Designing a minibinder against bacterial gluconokinase

A protein surface that mixes hydrophobic, polar and charged side chains poses a problem of balance. A binder gains by shielding the hydrophobic groups from water, but pays for each polar group it buries without a partner. The target here, a bacterial gluconokinase, offered such a surface to a 68-residue minibinder.

Target sequence: MMAQEQSSKICIIMGVSGSGKSTIGKLLSQELGWQFYDGDDFHPLENVEKMKQGIALNDADREPWLKALRRLIDNLQTQQENGIIACSALKENYRELLQGNDDNIIFIYLQGSFETIRKRLLHREGHFMKENLLNSQLETLETPHNAIVVDISLSPQEMVDKIIAYLQPKFDGYPL

Starting binder sequence: QLSEAEIRRRERQAAYEILAPLVARYERERAEARRRAGPRGRYGRSFNGPGYQVAKIQLQQAIDYLAQ

Every structure, and every gain, loss or lack of change described here, was estimated by computation rather than measured. In each round a script made replacements in the parent, meaning the best binder design up to that point.

1. Y43→D + F47→Y + Q60→N changed the binder's helix 2, a loop and helix 3, respectively. The starting design had no reliable placement on the target, so the old residues had no assignable contacts. The variant ranked lower. It could not be placed reliably either, which left the decline without a structural explanation.

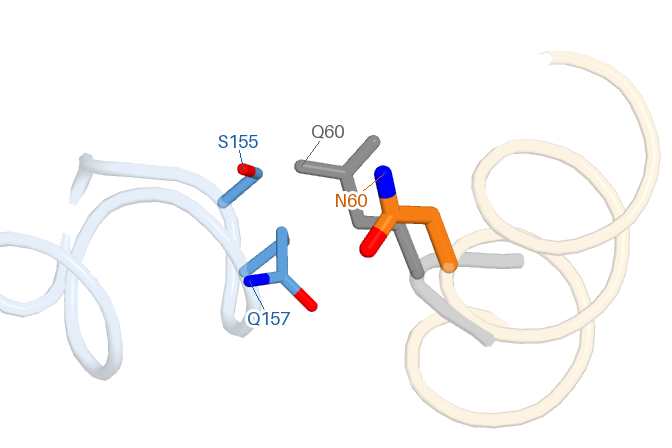
Q60→N near target S155 and Q157, with the old binder overlaid on the new pose; close-ups show old side chains in gray, new ones in orange and target residues in blue. Throughout, dashed lines are the polar contacts of just the one model drawn; the text follows the consensus of the predictions, so the two can differ.

2. Y43→D + D64→G, again made in the starting design, exchanged a ring for an acid in helix 2 and removed an acid from helix 3. Neither old residue had known partners. The pair was predicted to be damaging and was dropped. The binding mode remained uncertain; glycine may have destabilized its helix, but its effect could not be separated from that of the aspartate.

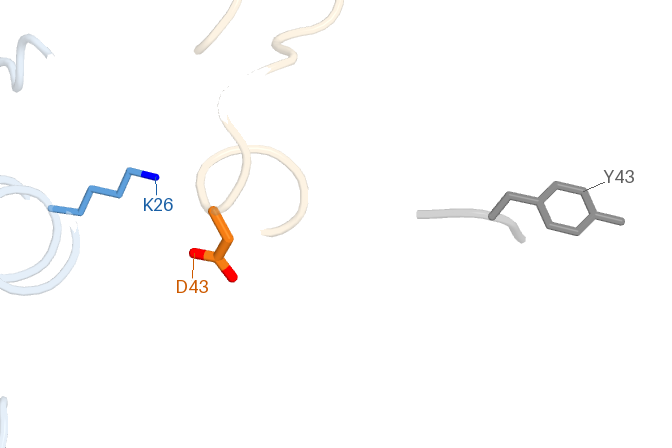
Y43→D near target K26, with the old binder overlaid on the new pose.

3. R28→E + G49→Q + Q53→M reversed a charge in helix 1 and altered two helix 3 positions, none with assignable contacts. This design was a far better predicted binder and became the parent. It took up a defined position, with binder M53 against target Y37, L72 and N75. Binder Q49 grazed target Q35, while binder E28 made no lasting contact. Methionine plausibly supplied a hydrophobic anchor, although the gain belonged to the three replacements together.

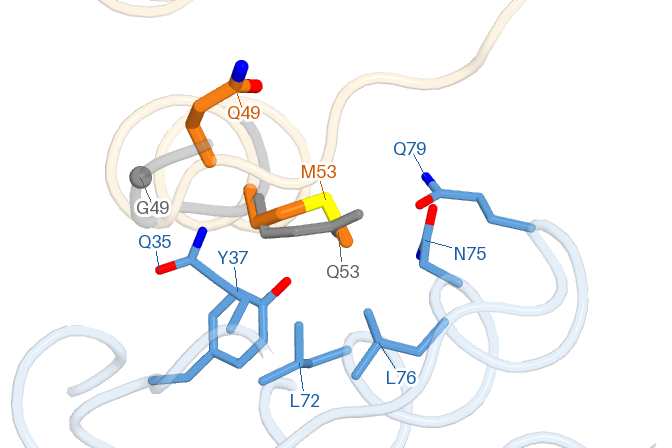
Q53→M and G49→Q with target Q35, Y37, L72, N75, L76 and Q79.

4. A14→R put a long, charged side chain in helix 1, where alanine had made no persistent contact with the target. The design ranked far lower and was discarded. The arginine found no partner either, although binder R45 gained a salt bridge to target E81. These contacts did not explain the loss.

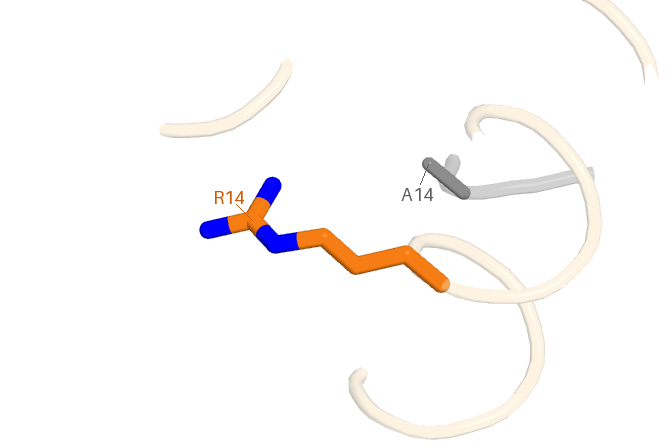
A14→R, with no target residue near enough to be drawn.

5. M53→L replaced the methionine lying against target Y37, L72 and N75. This single change was predicted to be severely damaging, so methionine stayed. With leucine, the binder lost its defined position. Hydrophobicity alone was apparently insufficient: the longer, unbranched methionine probably fitted where a branched side chain could not.

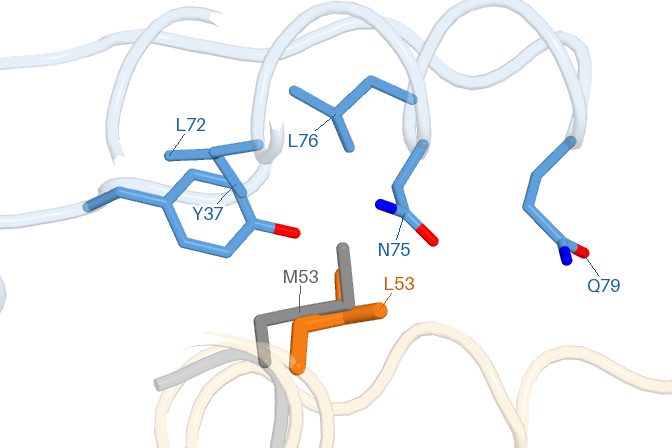
M53→L with target Y37, L72, N75, L76 and Q79.

6. V54→M + I57→M + Q60→L altered helix 3. The valine had touched target D41 and F42, the isoleucine target F42, A68, R71 and L72, and the glutamine target R71. The variant was expected to be a much weaker binder and was set aside. No dependable complex emerged. All three new side chains were hydrophobic, which again suggested that shape mattered, though none could be blamed individually.

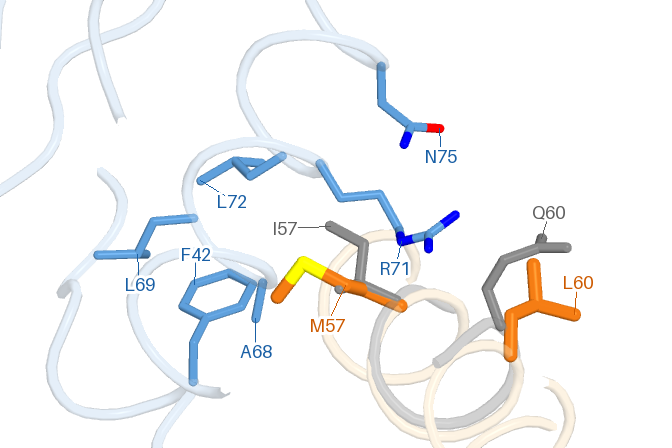
I57→M and Q60→L overlaid on the parent's pose, with target F42, A68, L69, R71, L72 and N75.

7. E11→Q + P50→R replaced a helix 1 glutamate that had no regular target partner and a helix 3 proline resting on target Q35 and Y37. The pair was predicted to be advantageous and was carried forward. Binder R50 kept the proline's contacts and added a salt bridge to target D41, while binder Q11 brushed target L45. The binder shifted: its R8 met target E46, its R12 formed a salt bridge with that same glutamate, and its R30 reached target Q79. Binder N48 lost a backbone hydrogen bond to target Y37. Both replacements made the binder more positive, which may have suited this acidic stretch.

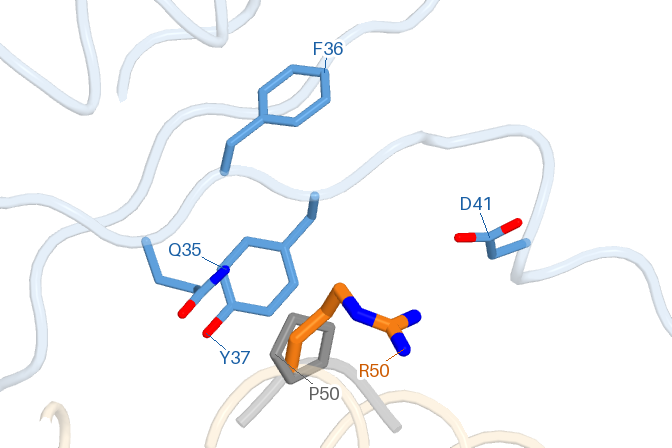
P50→R with target Q35, F36, Y37 and D41.

8. R12→Q shortened and neutralized the helix 1 residue that formed the salt bridge with target E46. The result was a far poorer predicted binder, and the parent stood. Glutamine made no lasting contact. Binder R8 and R30 also left target E46 and Q79, respectively, and binder Q49 lost a hydrogen bond to target Y37. A contact from position 12 therefore seemed to help hold helix 1 against the target.

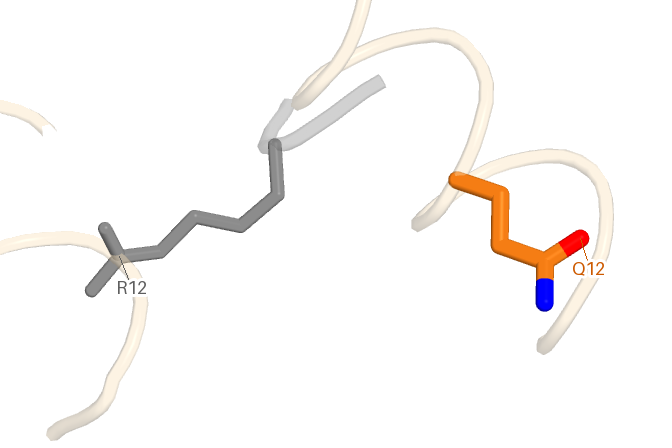
R12→Q, with the old binder overlaid on the new pose and no target residue within drawing range.

9. Q11→K + R12→W + I57→Y changed the glutamine brushing target L45, the arginine paired with target E46, and the isoleucine among target F42, A68, R71 and L72. The combination ranked far lower and was not kept. Its placement was too uncertain to read contacts from. Tyrosine may have been too bulky for the isoleucine's site, but the helix 1 replacements could also have contributed.

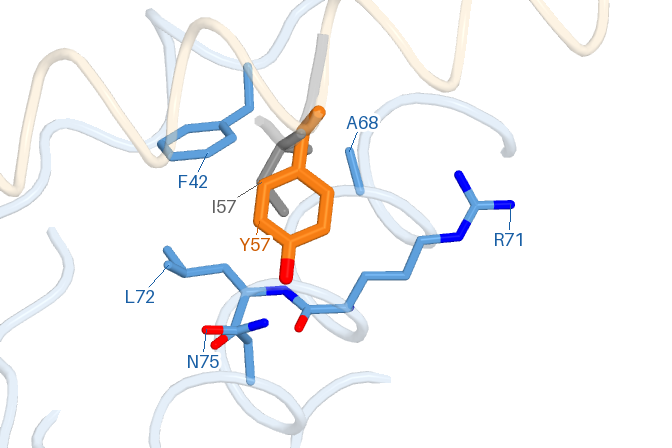
I57→Y with target F42, A68, R71, L72 and N75.

10. Q11→M + R30→N + I57→K replaced the same glutamine and isoleucine, along with the helix 1 arginine lying against target Q79. Much weaker binding was expected, and the parent was retained. Again no reliable complex formed in the model. Lysine would have brought a positive charge onto hydrophobic surface beside target R71, a likely cost that was not tested alone.

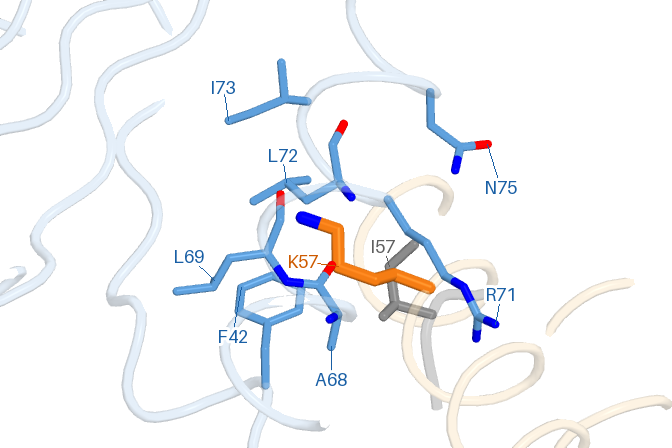
I57→K overlaid on the parent's pose, with target F42, A68, L69, R71, L72, I73 and N75.

11. Y52→Q + Q61→M + Y65→E ran along helix 3. Binder Y52 and Y65 had lightly touched target Q79 and E46, respectively, while binder Q61 had hydrogen-bonded to the backbone of target F42 and contacted target A68. The set was predicted to be strongly damaging and was dropped. The methionine lay against target K67, A68 and R71, but the other two new residues had no stable partners. Binder V54 gained contact with target D41 and binder Q60 a hydrogen bond to target N75, whereas binder R8, R12 and R30 lost their contacts. Losing the backbone hydrogen bond, or placing an acid near target E46, may have outweighed the new packing.

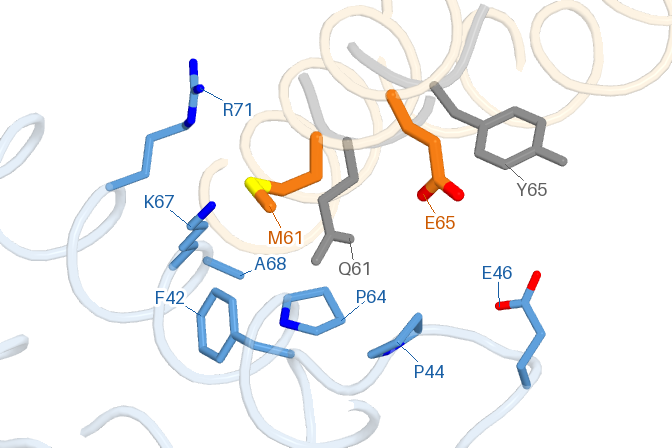
Q61→M and Y65→E with target F42, P44, E46, P64, K67, A68 and R71.

12. R30→I put a shorter, branched side chain where arginine had rested on target Q79. It ranked lower, so arginine remained. Isoleucine made no persistent contact, and binder Q49 lost its hydrogen bond to target Y37. Arginine's reach probably helped to support this edge of the interface.

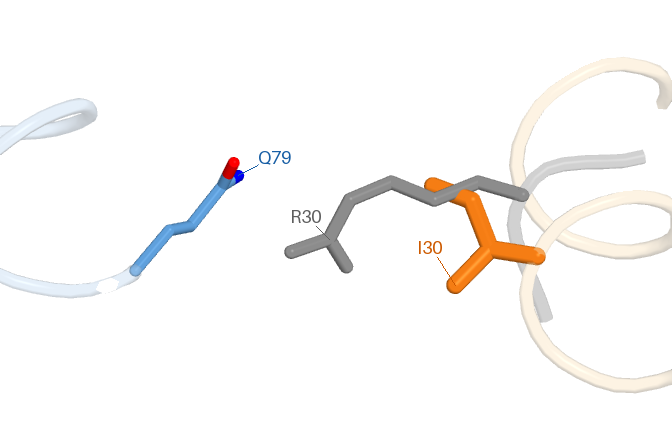
R30→I with target Q79.

13. R12→Y exchanged the arginine in the salt bridge to target E46 for an uncharged aromatic residue. The variant was a better predicted binder and became the parent. Tyrosine lay against target L45 and E46 and hydrogen-bonded to both, using the backbone in the case of L45. Binder R8 also gained contact with target L45, and binder Q58 a hydrogen bond to the backbone of target D41. Position 12 evidently did not require a charge, since a ring with a hydroxyl appeared to more than replace the salt bridge.

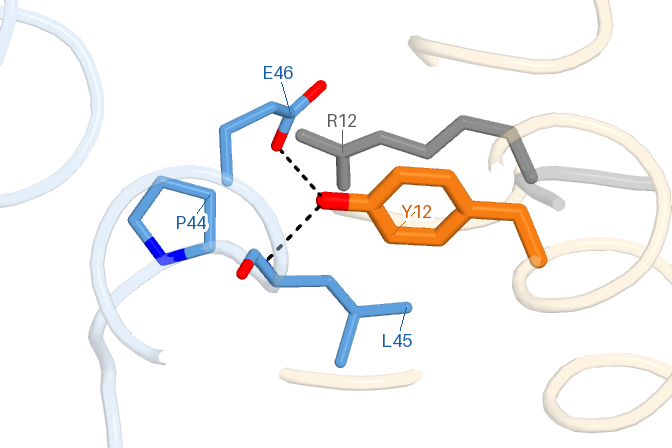
R12→Y with target P44, L45 and E46.

14. K56→R + I57→E + Q60→K altered the middle of helix 3. The lysine had touched and hydrogen-bonded to target N75, the isoleucine had sat among target F42, A68, R71 and L72, and the glutamine had leaned on target R71. This design ranked far lower and was discarded. In a shifted complex, binder R56 only grazed target N75 and Q79. Binder E57 touched target F42 and A68 and formed a salt bridge with target R71, but binder K60 brought a like charge close to that arginine. Binder M53 lost target L76 and Q79, and binder R8 lost target L45. The new ion pair probably could not repay the repulsion and the lost hydrophobic contact.

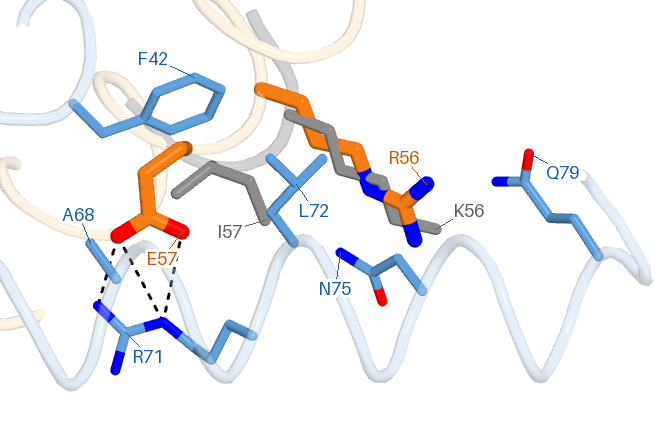
I57→E and K56→R with target F42, A68, R71, L72, N75 and Q79.

15. R8→P + Q49→T + V54→R involved helices 1 and 3. The arginine had contacted target L45 and E46, and the valine target F42; the glutamine had touched target Q35 and E81 and hydrogen-bonded to target Y37 and Q79. The variant was expected to be a far weaker binder and was not adopted. Proline scarcely reached target E46, and threonine kept the packing but neither hydrogen bond. Binder R54 lay against target D41 and F42, forming a salt bridge with the aspartate, and binder R30 gained a hydrogen bond to target Q79. The lost contacts, or proline's strain on helix 1, may have outweighed these additions.

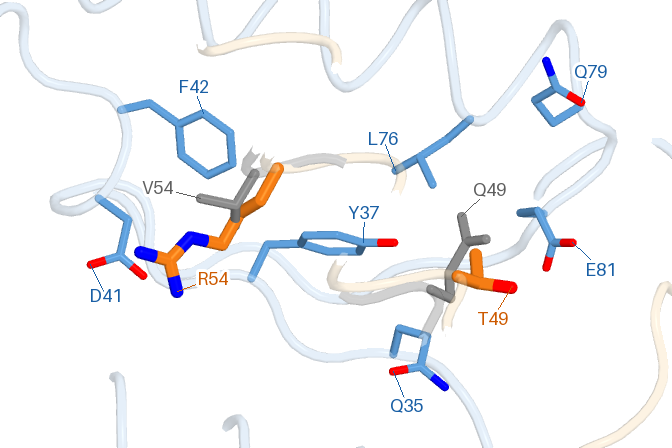
Q49→T and V54→R with target Q35, Y37, D41, F42, L76, Q79 and E81.

The best design overall came from round 13 and carried E11→Q + R12→Y + R28→E + G49→Q + P50→R + Q53→M. It ranked far higher than the start and had a confidently predicted interface.

Final binder sequence: QLSEAEIRRRQYQAAYEILAPLVARYEEERAEARRRAGPRGRYGRSFNQRGYMVAKIQLQQAIDYLAQ

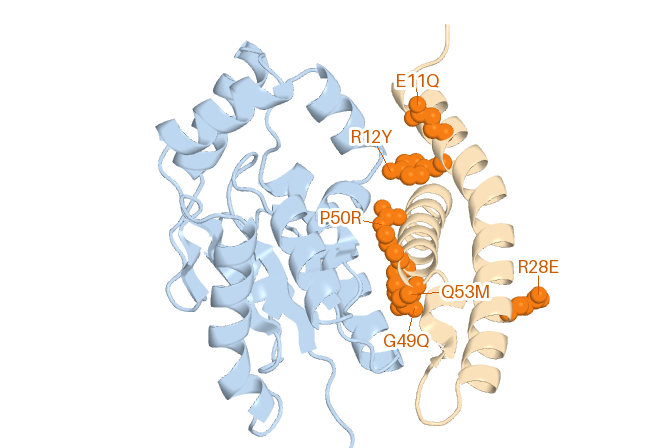
The final complex, with the target in pale blue, the binder in pale orange and side chains that differ from the start as orange spheres.

The predictions favored a closely fitted hydrophobic center on helix 3, with binder M53 against target Y37, L72, N75, L76 and Q79, binder V54 against target F42, and binder I57 against target F42, A68, R71 and L72. Only the preference for methionine was tested by a single replacement.

Around this center, the favored design used polar side chains. Binder Q49 hydrogen-bonded to target Y37 and Q79, binder K56 to target N75, and binder Q58 and Q61 to the target backbone at D41 and F42. Binder Q60 and D64 engaged target R71, the latter through a salt bridge. Binder R50 rested on target Q35 and Y37, without its earlier salt bridge. On helix 1, the predictions preferred tyrosine at position 12, joining binder R8 on target L45 and E46, and a long arginine at position 30 reaching target Q79.

They disfavored leucine at binder position 53, glutamine at 12, isoleucine at 30, arginine at 14, and every tested combination that replaced binder V54 or I57. Added salt bridges were no guarantee of improvement; the predictions favored keeping the hydrophobic center and its surrounding hydrogen bonds intact.